Changing a minibinder against an octopus tetraphosphatase

The target is bis(5'-nucleosyl)-tetraphosphatase [asymmetrical] from Octopus.

Target sequence: MTAQVAAAGLIVYRRLHSQIEYLLLKHSYGRKHWTPPKGHVDPGEKEFDTALRETYEEAGLDKTQMILDETFHIEIFYPVKDASKRVIYWLSQVKDPNVKVTLSSEHSDFKWCSLKEALDIVEFHNTRDIFNKATAHLEKKSA

Starting binder sequence: MSEQEIEKAMLKKKLKEMAKNAEKSGLTKEEQKKAAKELLDEMSEVLKNDDAAYQAADDEVKHFLKKLDDGAISFAEFLLILASFL

Backbone model:
Amino acid sequence: MTAQVAAAGLIVYRRLHSQIEYLLLKHSYGRKHWTPPKGHVDPGEKEFDTALRETYEEAGLDKTQMILDETFHIEIFYPVKDASKRVIYWLSQVKDPNVKVTLSSEHSDFKWCSLKEALDIVEFHNTRDIFNKATAHLEKKSA
Amino acid sequence: MSEQEIEKAMLKKKLKEMAKNAEKSGLTKEEQKKAAKELLDEMSEVLKNDDAAYQAADDEVKHFLKKLDDGAISFAEFLLILASFL
């Protein structure tokens, strides 16, 4: 059995006028689809550190600008040719809802999306599901 | 053989031929980066009906595009990596 390929990212959200909005980035290549910041886990790198690094590289957001929830994560698994790919996401809130997002050349656009907008704009079903789970988690914490 | 399988095979062959000729092509770094993104667009089209294959490649392709941009791999190496997903 081959080794599992791993990627990691952050579900970045803000609270603006009492609404939860998620940061989505539009890929500048391929299908030009929308995802949270994420990327390949480098050799020897902890997955959480990958999520932080990729968020900084792709959205210009460092950990001092965010409130990180290390106690909650979501994993997506799907079979690939010789392995099962795992993508893991942690949850983070930007401290300033008006924070500047600075894209790399890998993304052409960004959007702060309500849950409904995220479910409409995200192409792949397994990626949509992370926003339902994140929203359920955030609503439970607010109760 | 389906039309999509023919298109995948043709793109795979194209990538391998481009890799053989990569150093002779004379492409600048910027031209290589532009060509890489155009080839990724071609790959997305040949995989348009295969979401599992596209998602399996997605983060790996981004990873190697970064490595190409950083000079950590050559254009020839990048092209062979793309071919391996087809």

All structures and binding effects here are computed estimates, which only experiments could confirm.

The first candidate carries D59E, in the binder's third helix, and ranks lower than the starting design. Binder Asp59 nestles against the target's Ala7 and Lys38 and forms salt bridges with both Lys38 and Lys85. Glutamate keeps Lys38 and touches Tyr78, but loses Ala7 and the Lys85 bridge, which passes to binder Glu60. Since the charge is unchanged, the extra methylene is probably a poor fit here. The parent, the best design so far, remains the starting sequence.

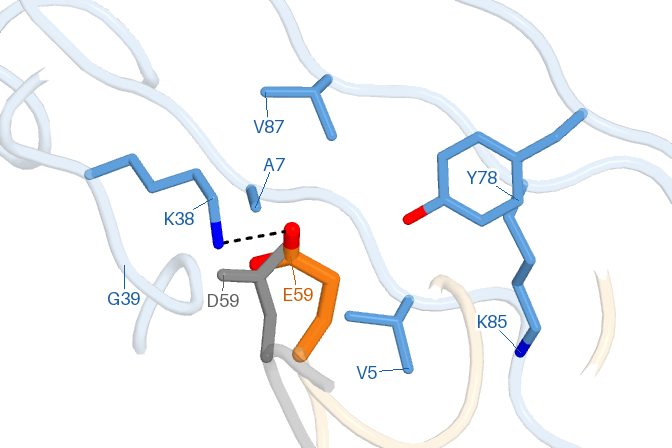
D59E near target Ala7, Lys38, Tyr78 and Lys85, with the old side chain gray, the new one orange and target residues blue, as in all close-ups. In every panel, a dashed line is a polar contact in that particular model; some don't hold up in repeat predictions, and the text doesn't count them.

H63E, one turn further along, is predicted to be deleterious. Binder His63 rests against the target's His40. Glutamate keeps that contact but brings a negative charge close to the target's Asp42 and Glu54. Repulsion is the likely cost, and histidine stays.

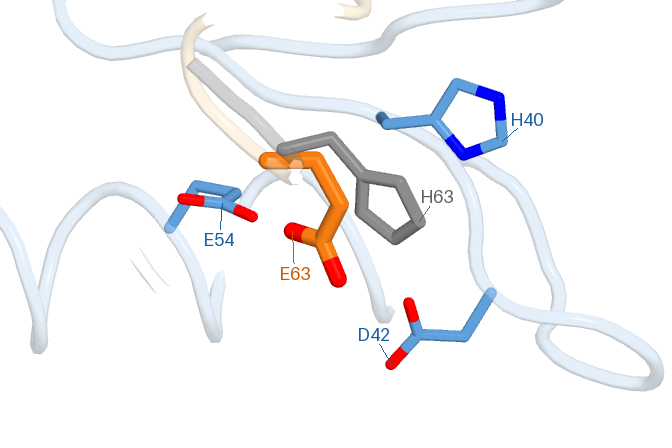
H63E with target His40, Asp42 and Glu54.

With S44A in the second helix and K62R in the third, the binder is more likely to bind, by the model. Binder Ser44 touches the target's loop residue Gly30, and alanine touches Arg31 as well. Binder Lys62 hydrogen-bonds to the backbone of target Lys38 and pairs with target Glu58. Arginine instead lies against target His27, hydrogen-bonds to it and forms a salt bridge with Glu106. Its broad, flat guanidinium group may suit this mix of ring and acid, although the two changes cannot be credited separately. Both enter the parent.

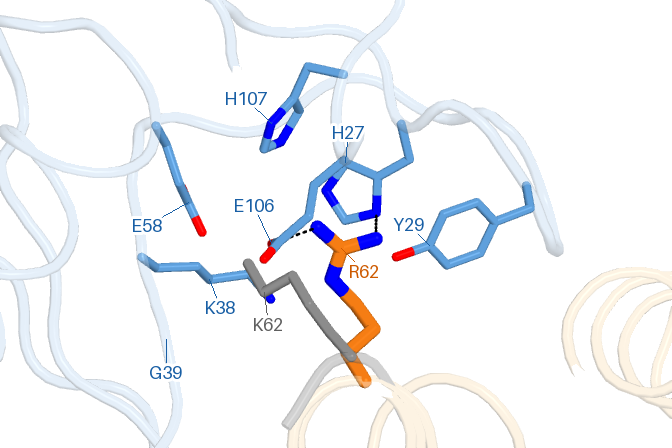
K62R with target His27, Lys38, Glu58 and Glu106.

The next candidate combines D51E and R62Y, both in the third helix, and ranks lower. At binder position 51, glutamate keeps the contact with target Phe124 and gains hydrogen bonds to His125, but gives up aspartate's salt bridge with Arg31. At 62, tyrosine lies against target His27 and Tyr29 but has no charge to offer Glu106. Either lost salt bridge could account for the result, and neither change is kept.

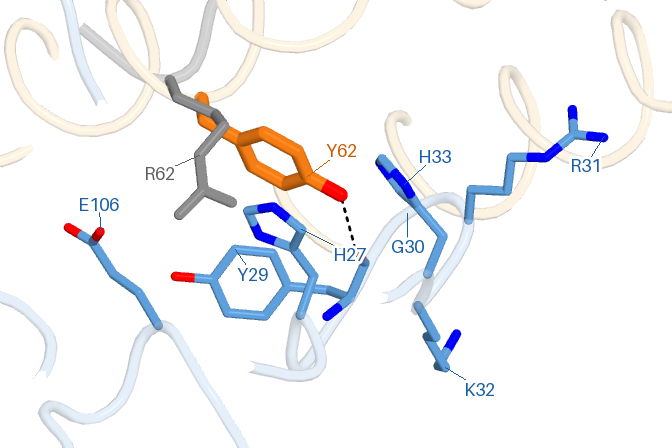
R62Y with target His27, Tyr29 and Glu106.

L40I, in the binder's second helix, is predicted to be beneficial. Leucine and isoleucine both lean on the target's Tyr29, so the contacts do not explain the gain. Branching closer to the backbone may simply fit the ring better. Ile40 joins the parent.

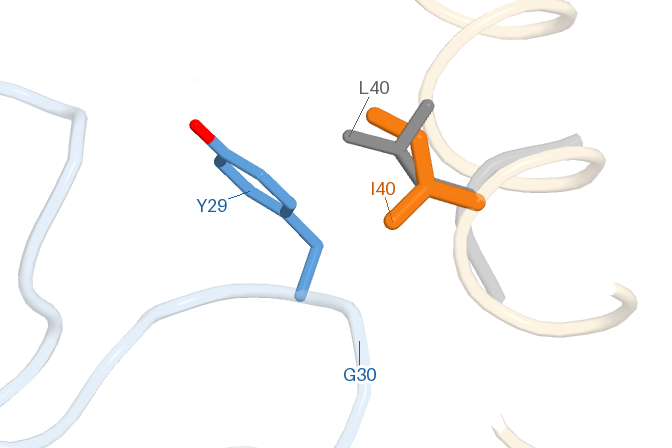
L40I beside target Tyr29 and Gly30.

Q55R makes the binder less likely to bind, by the model. Binder Gln55, in the third helix, sits against the target's Tyr78 and Phe124 and hydrogen-bonds to Asn126, and arginine does the same. The losses are elsewhere: binder Lys48 gives up a backbone hydrogen bond to target Arg31, binder Asp58 its salt bridge with Lys38, and binder Asp59 its contact with Ala7. The larger, charged side chain may unsettle its neighbors, and glutamine is retained.

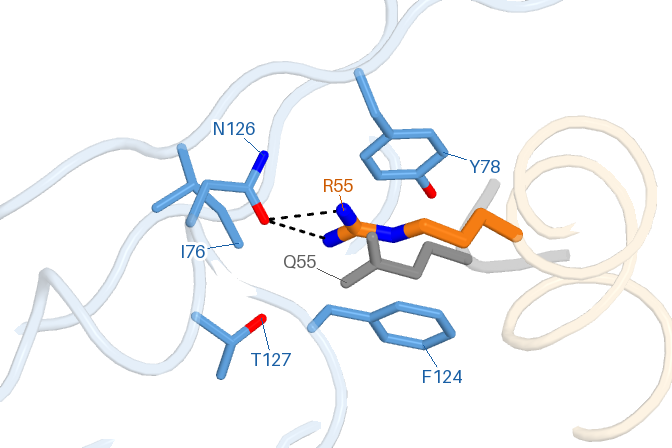
Q55R with target Tyr78, Phe124 and Asn126.

Pairing the reversion A44S with R62M gives a candidate that ranks lower. In the current parent, binder Arg62 forms salt bridges with the target's Glu58 and Glu106 and hydrogen-bonds to the backbone of Lys38. Methionine offers only nonpolar contact with Tyr29 and Glu106. Binder Ser44 still touches target Gly30 and adds Arg31, while binder Ile40 loses Tyr29. The missing charge at 62 is a plausible cause, but it is not isolated. Ala44 and Arg62 remain.

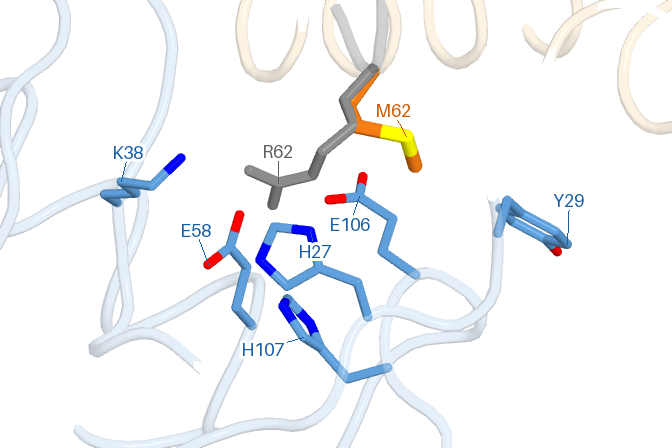
R62M with target Tyr29, Lys38, Glu58 and Glu106.

For D58E, in the binder's third helix, the predicted effect is beneficial. Binder Asp58 hydrogen-bonds to the target's His33 and pairs with Lys38. Glutamate keeps both interactions, lies against His33 and adds a hydrogen bond to His27, although binder Glu60 trades a hydrogen bond to His40 for a salt bridge with Lys85. The extra length apparently lets one carboxylate serve three strand residues. The same lengthening ranks lower at neighboring position 59, so reach has to be judged site by site. The binder carries Glu58 forward.

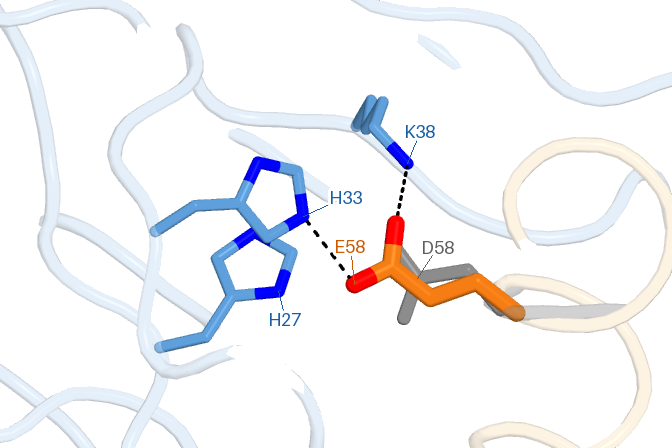
D58E with target His27, His33 and Lys38.

K13R and K37R together are predicted to be neutral. Binder position 13, in the first helix, has no stable contact with the target as either residue. In the second helix, binder Arg37 keeps lysine's contact with target Tyr29 and adds hydrogen bonds to Ser105. Such bonds may gain little if they merely replace bonds to water. The parent is unchanged.

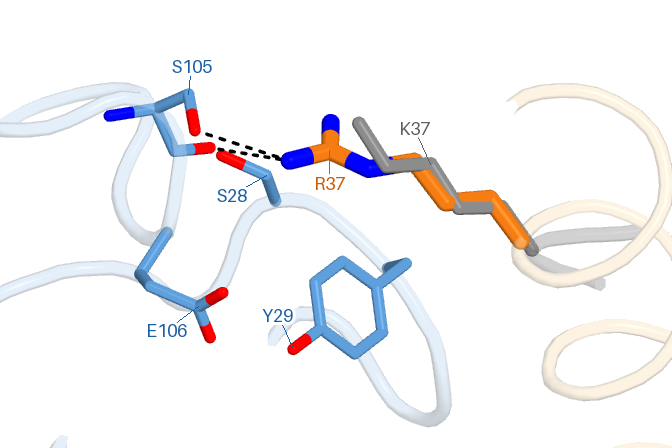
K37R with target Tyr29 and Ser105.

A candidate with T28S and L65M ranks about level with the parent. Binder position 28 lies in a loop and makes no lasting target contact before or after. At 65, in the third helix, methionine covers target Tyr29 as leucine does, one hydrophobic side chain standing in for another. Neither change is adopted.

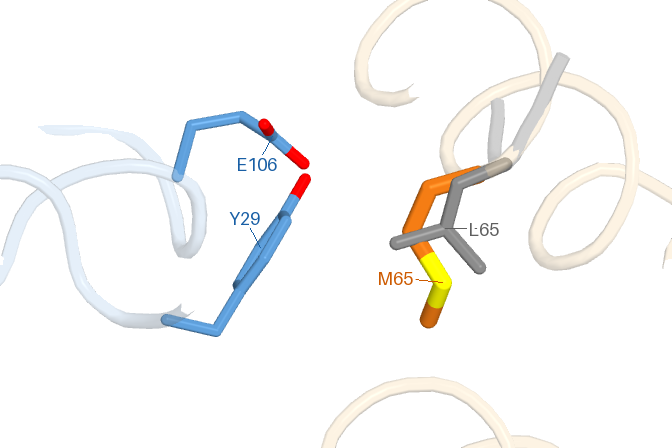
L65M with target Tyr29 and Glu106.

K37R alone leaves the binder about as likely to bind, by the model. Arginine again touches target Tyr29, this time without the hydrogen bonds to Ser105, which suggests that those bonds are marginal. Either long, basic side chain seems able to lie along the ring, and the binder keeps Lys37.

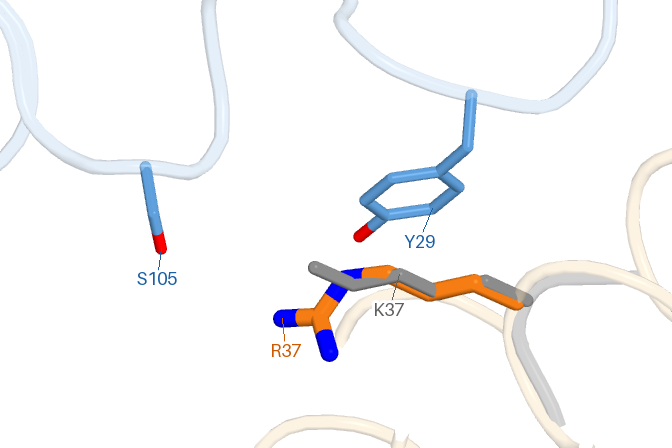
K37R beside target Tyr29 and Ser105.

Q55L is predicted to be neutral. Leucine preserves the binder's contact with target Tyr78 and Phe124, loses glutamine's hydrogen bond to Asn126 and makes a backbone hydrogen bond to Lys85. Meanwhile the salt bridge to target Lys85 shifts from binder Glu60 to Asp59. The Asn126 bond thus appears dispensable when an uncharged side chain of similar size meets the two rings. Gln55 stays in the parent.

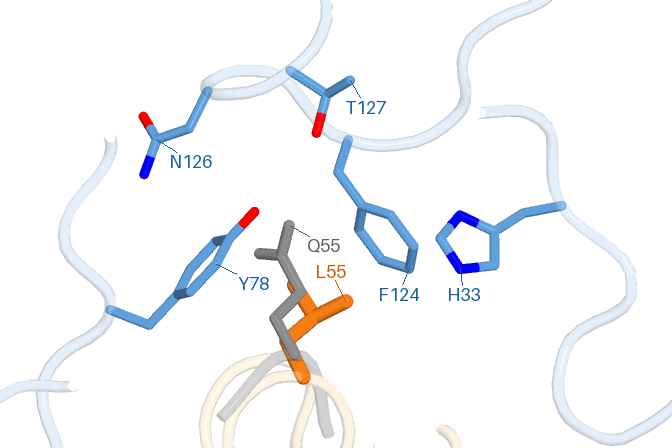
Q55L with target Tyr78, Phe124 and Asn126.

The combination of E58L and E60D ranks lower. Binder Leu58 only grazes the target's His27, Tyr29 and His33, losing glutamate's hydrogen bonds to both histidines and its salt bridge with Lys38. Binder Asp60 still pairs with target Lys85. The contacts point to position 58 as the likelier cause, though the shorter acid at 60 could contribute. Both glutamates are retained.

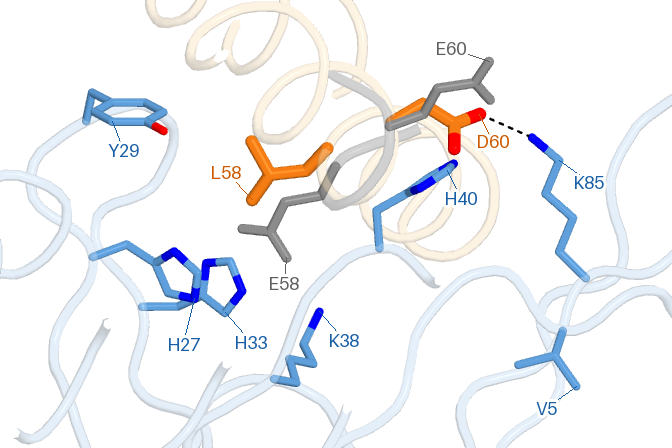
E58L and E60D with target His27, His33, Lys38 and Lys85.

On its own, L65M has a neutral predicted effect. Both binder side chains rest on target Tyr29, and no other contact changes. As in the pairing with T28S, methionine's flexibility brings no evident advantage, so Leu65 remains.

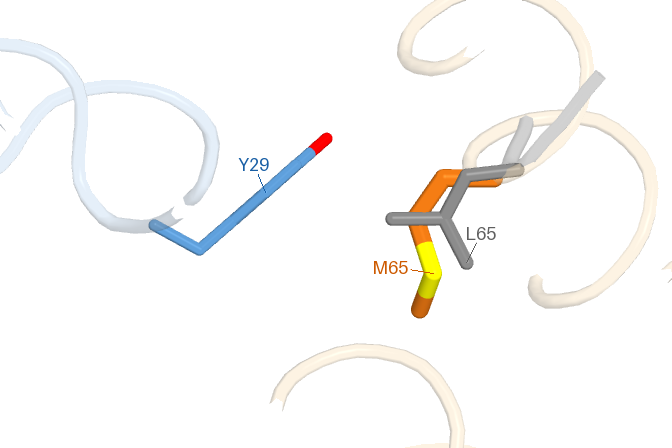
L65M beside target Tyr29.

With Q55E and R62D, the binder is less likely to bind, by the model. Binder Glu55 stays against target Tyr78 and Phe124 and makes backbone hydrogen bonds to Tyr78 and Lys85, but loses Asn126. Binder Asp62 touches and hydrogen-bonds to target Tyr29, giving up His27 and the salt bridges with Glu58 and Glu106. Binder Lys66 also loses contact with Glu106. Reversing the charge near two target acids is probably costly, though the change at 55 may share the blame. The parent stands.

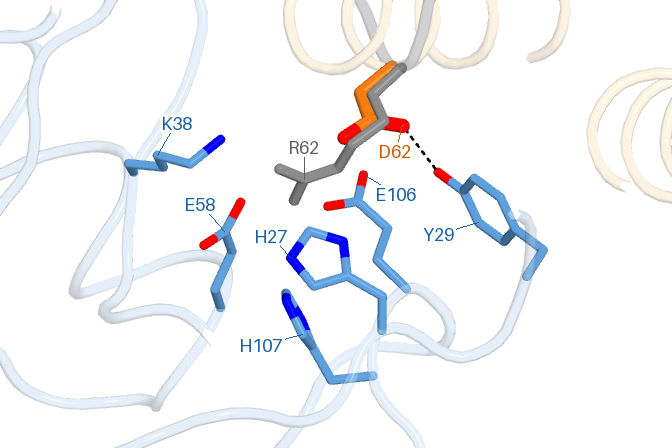
R62D with target His27, Tyr29, Glu58 and Glu106.

E23D, in the binder's first helix, ranks about the same as the parent. Neither acid makes a persistent contact with the target, so shortening it has little to act on at the interface. Glu23 is kept.

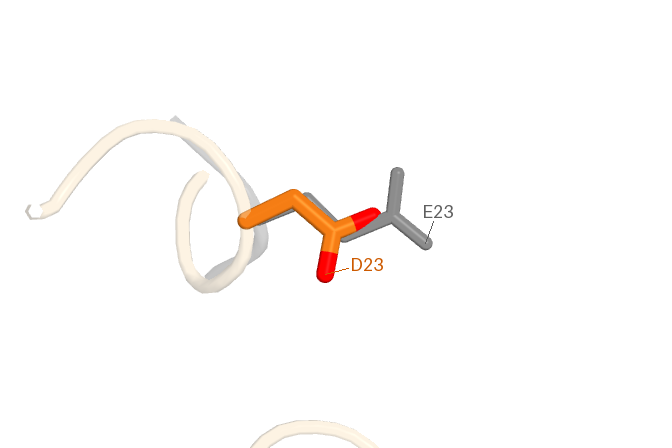
E23D, with no target residue close enough to be drawn.

The best design overall carries L40I, S44A, D58E and K62R. It ranks far higher than the starting design, and its interface is predicted with confidence.

Final binder sequence: MSEQEIEKAMLKKKLKEMAKNAEKSGLTKEEQKKAAKELIDEMAEVLKNDDAAYQAAEDEVRHFLKKLDDGAISFAEFLLILASFL

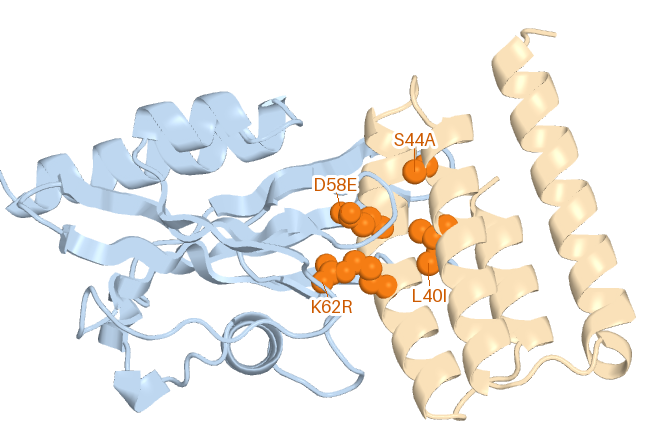
The final complex, with the target pale blue, the binder pale orange and the side chains that differ from the start as orange spheres.

The predictions favor a binder whose third helix matches the target's charges in both sign and reach. Binder position 58 does best with glutamate, spanning target His27, His33 and Lys38, while 59 prefers the shorter aspartate against Ala7 and Lys38. Arginine is favored at 62, facing target Glu58 and Glu106, although it is only ever compared alongside other changes. Binder Asp51, Glu60 and Lys66 add salt bridges to target Arg31, Lys85 and the Glu54 and Glu57 pair, respectively.

Around target Tyr29 and Gly30, the model favors isoleucine at binder position 40, with alanine retained at 44. It accepts lysine or arginine at 37 and leucine or methionine at 65. Position 55 suits glutamine or leucine against target Tyr78 and Phe124, and 63 keeps histidine against His40. The predictions argue against glutamate at 59 or 63 and arginine at 55 and, less directly, against removing the negative charge at 58 or the positive charge at 62. Conservative changes away from the interface bring no predicted gain.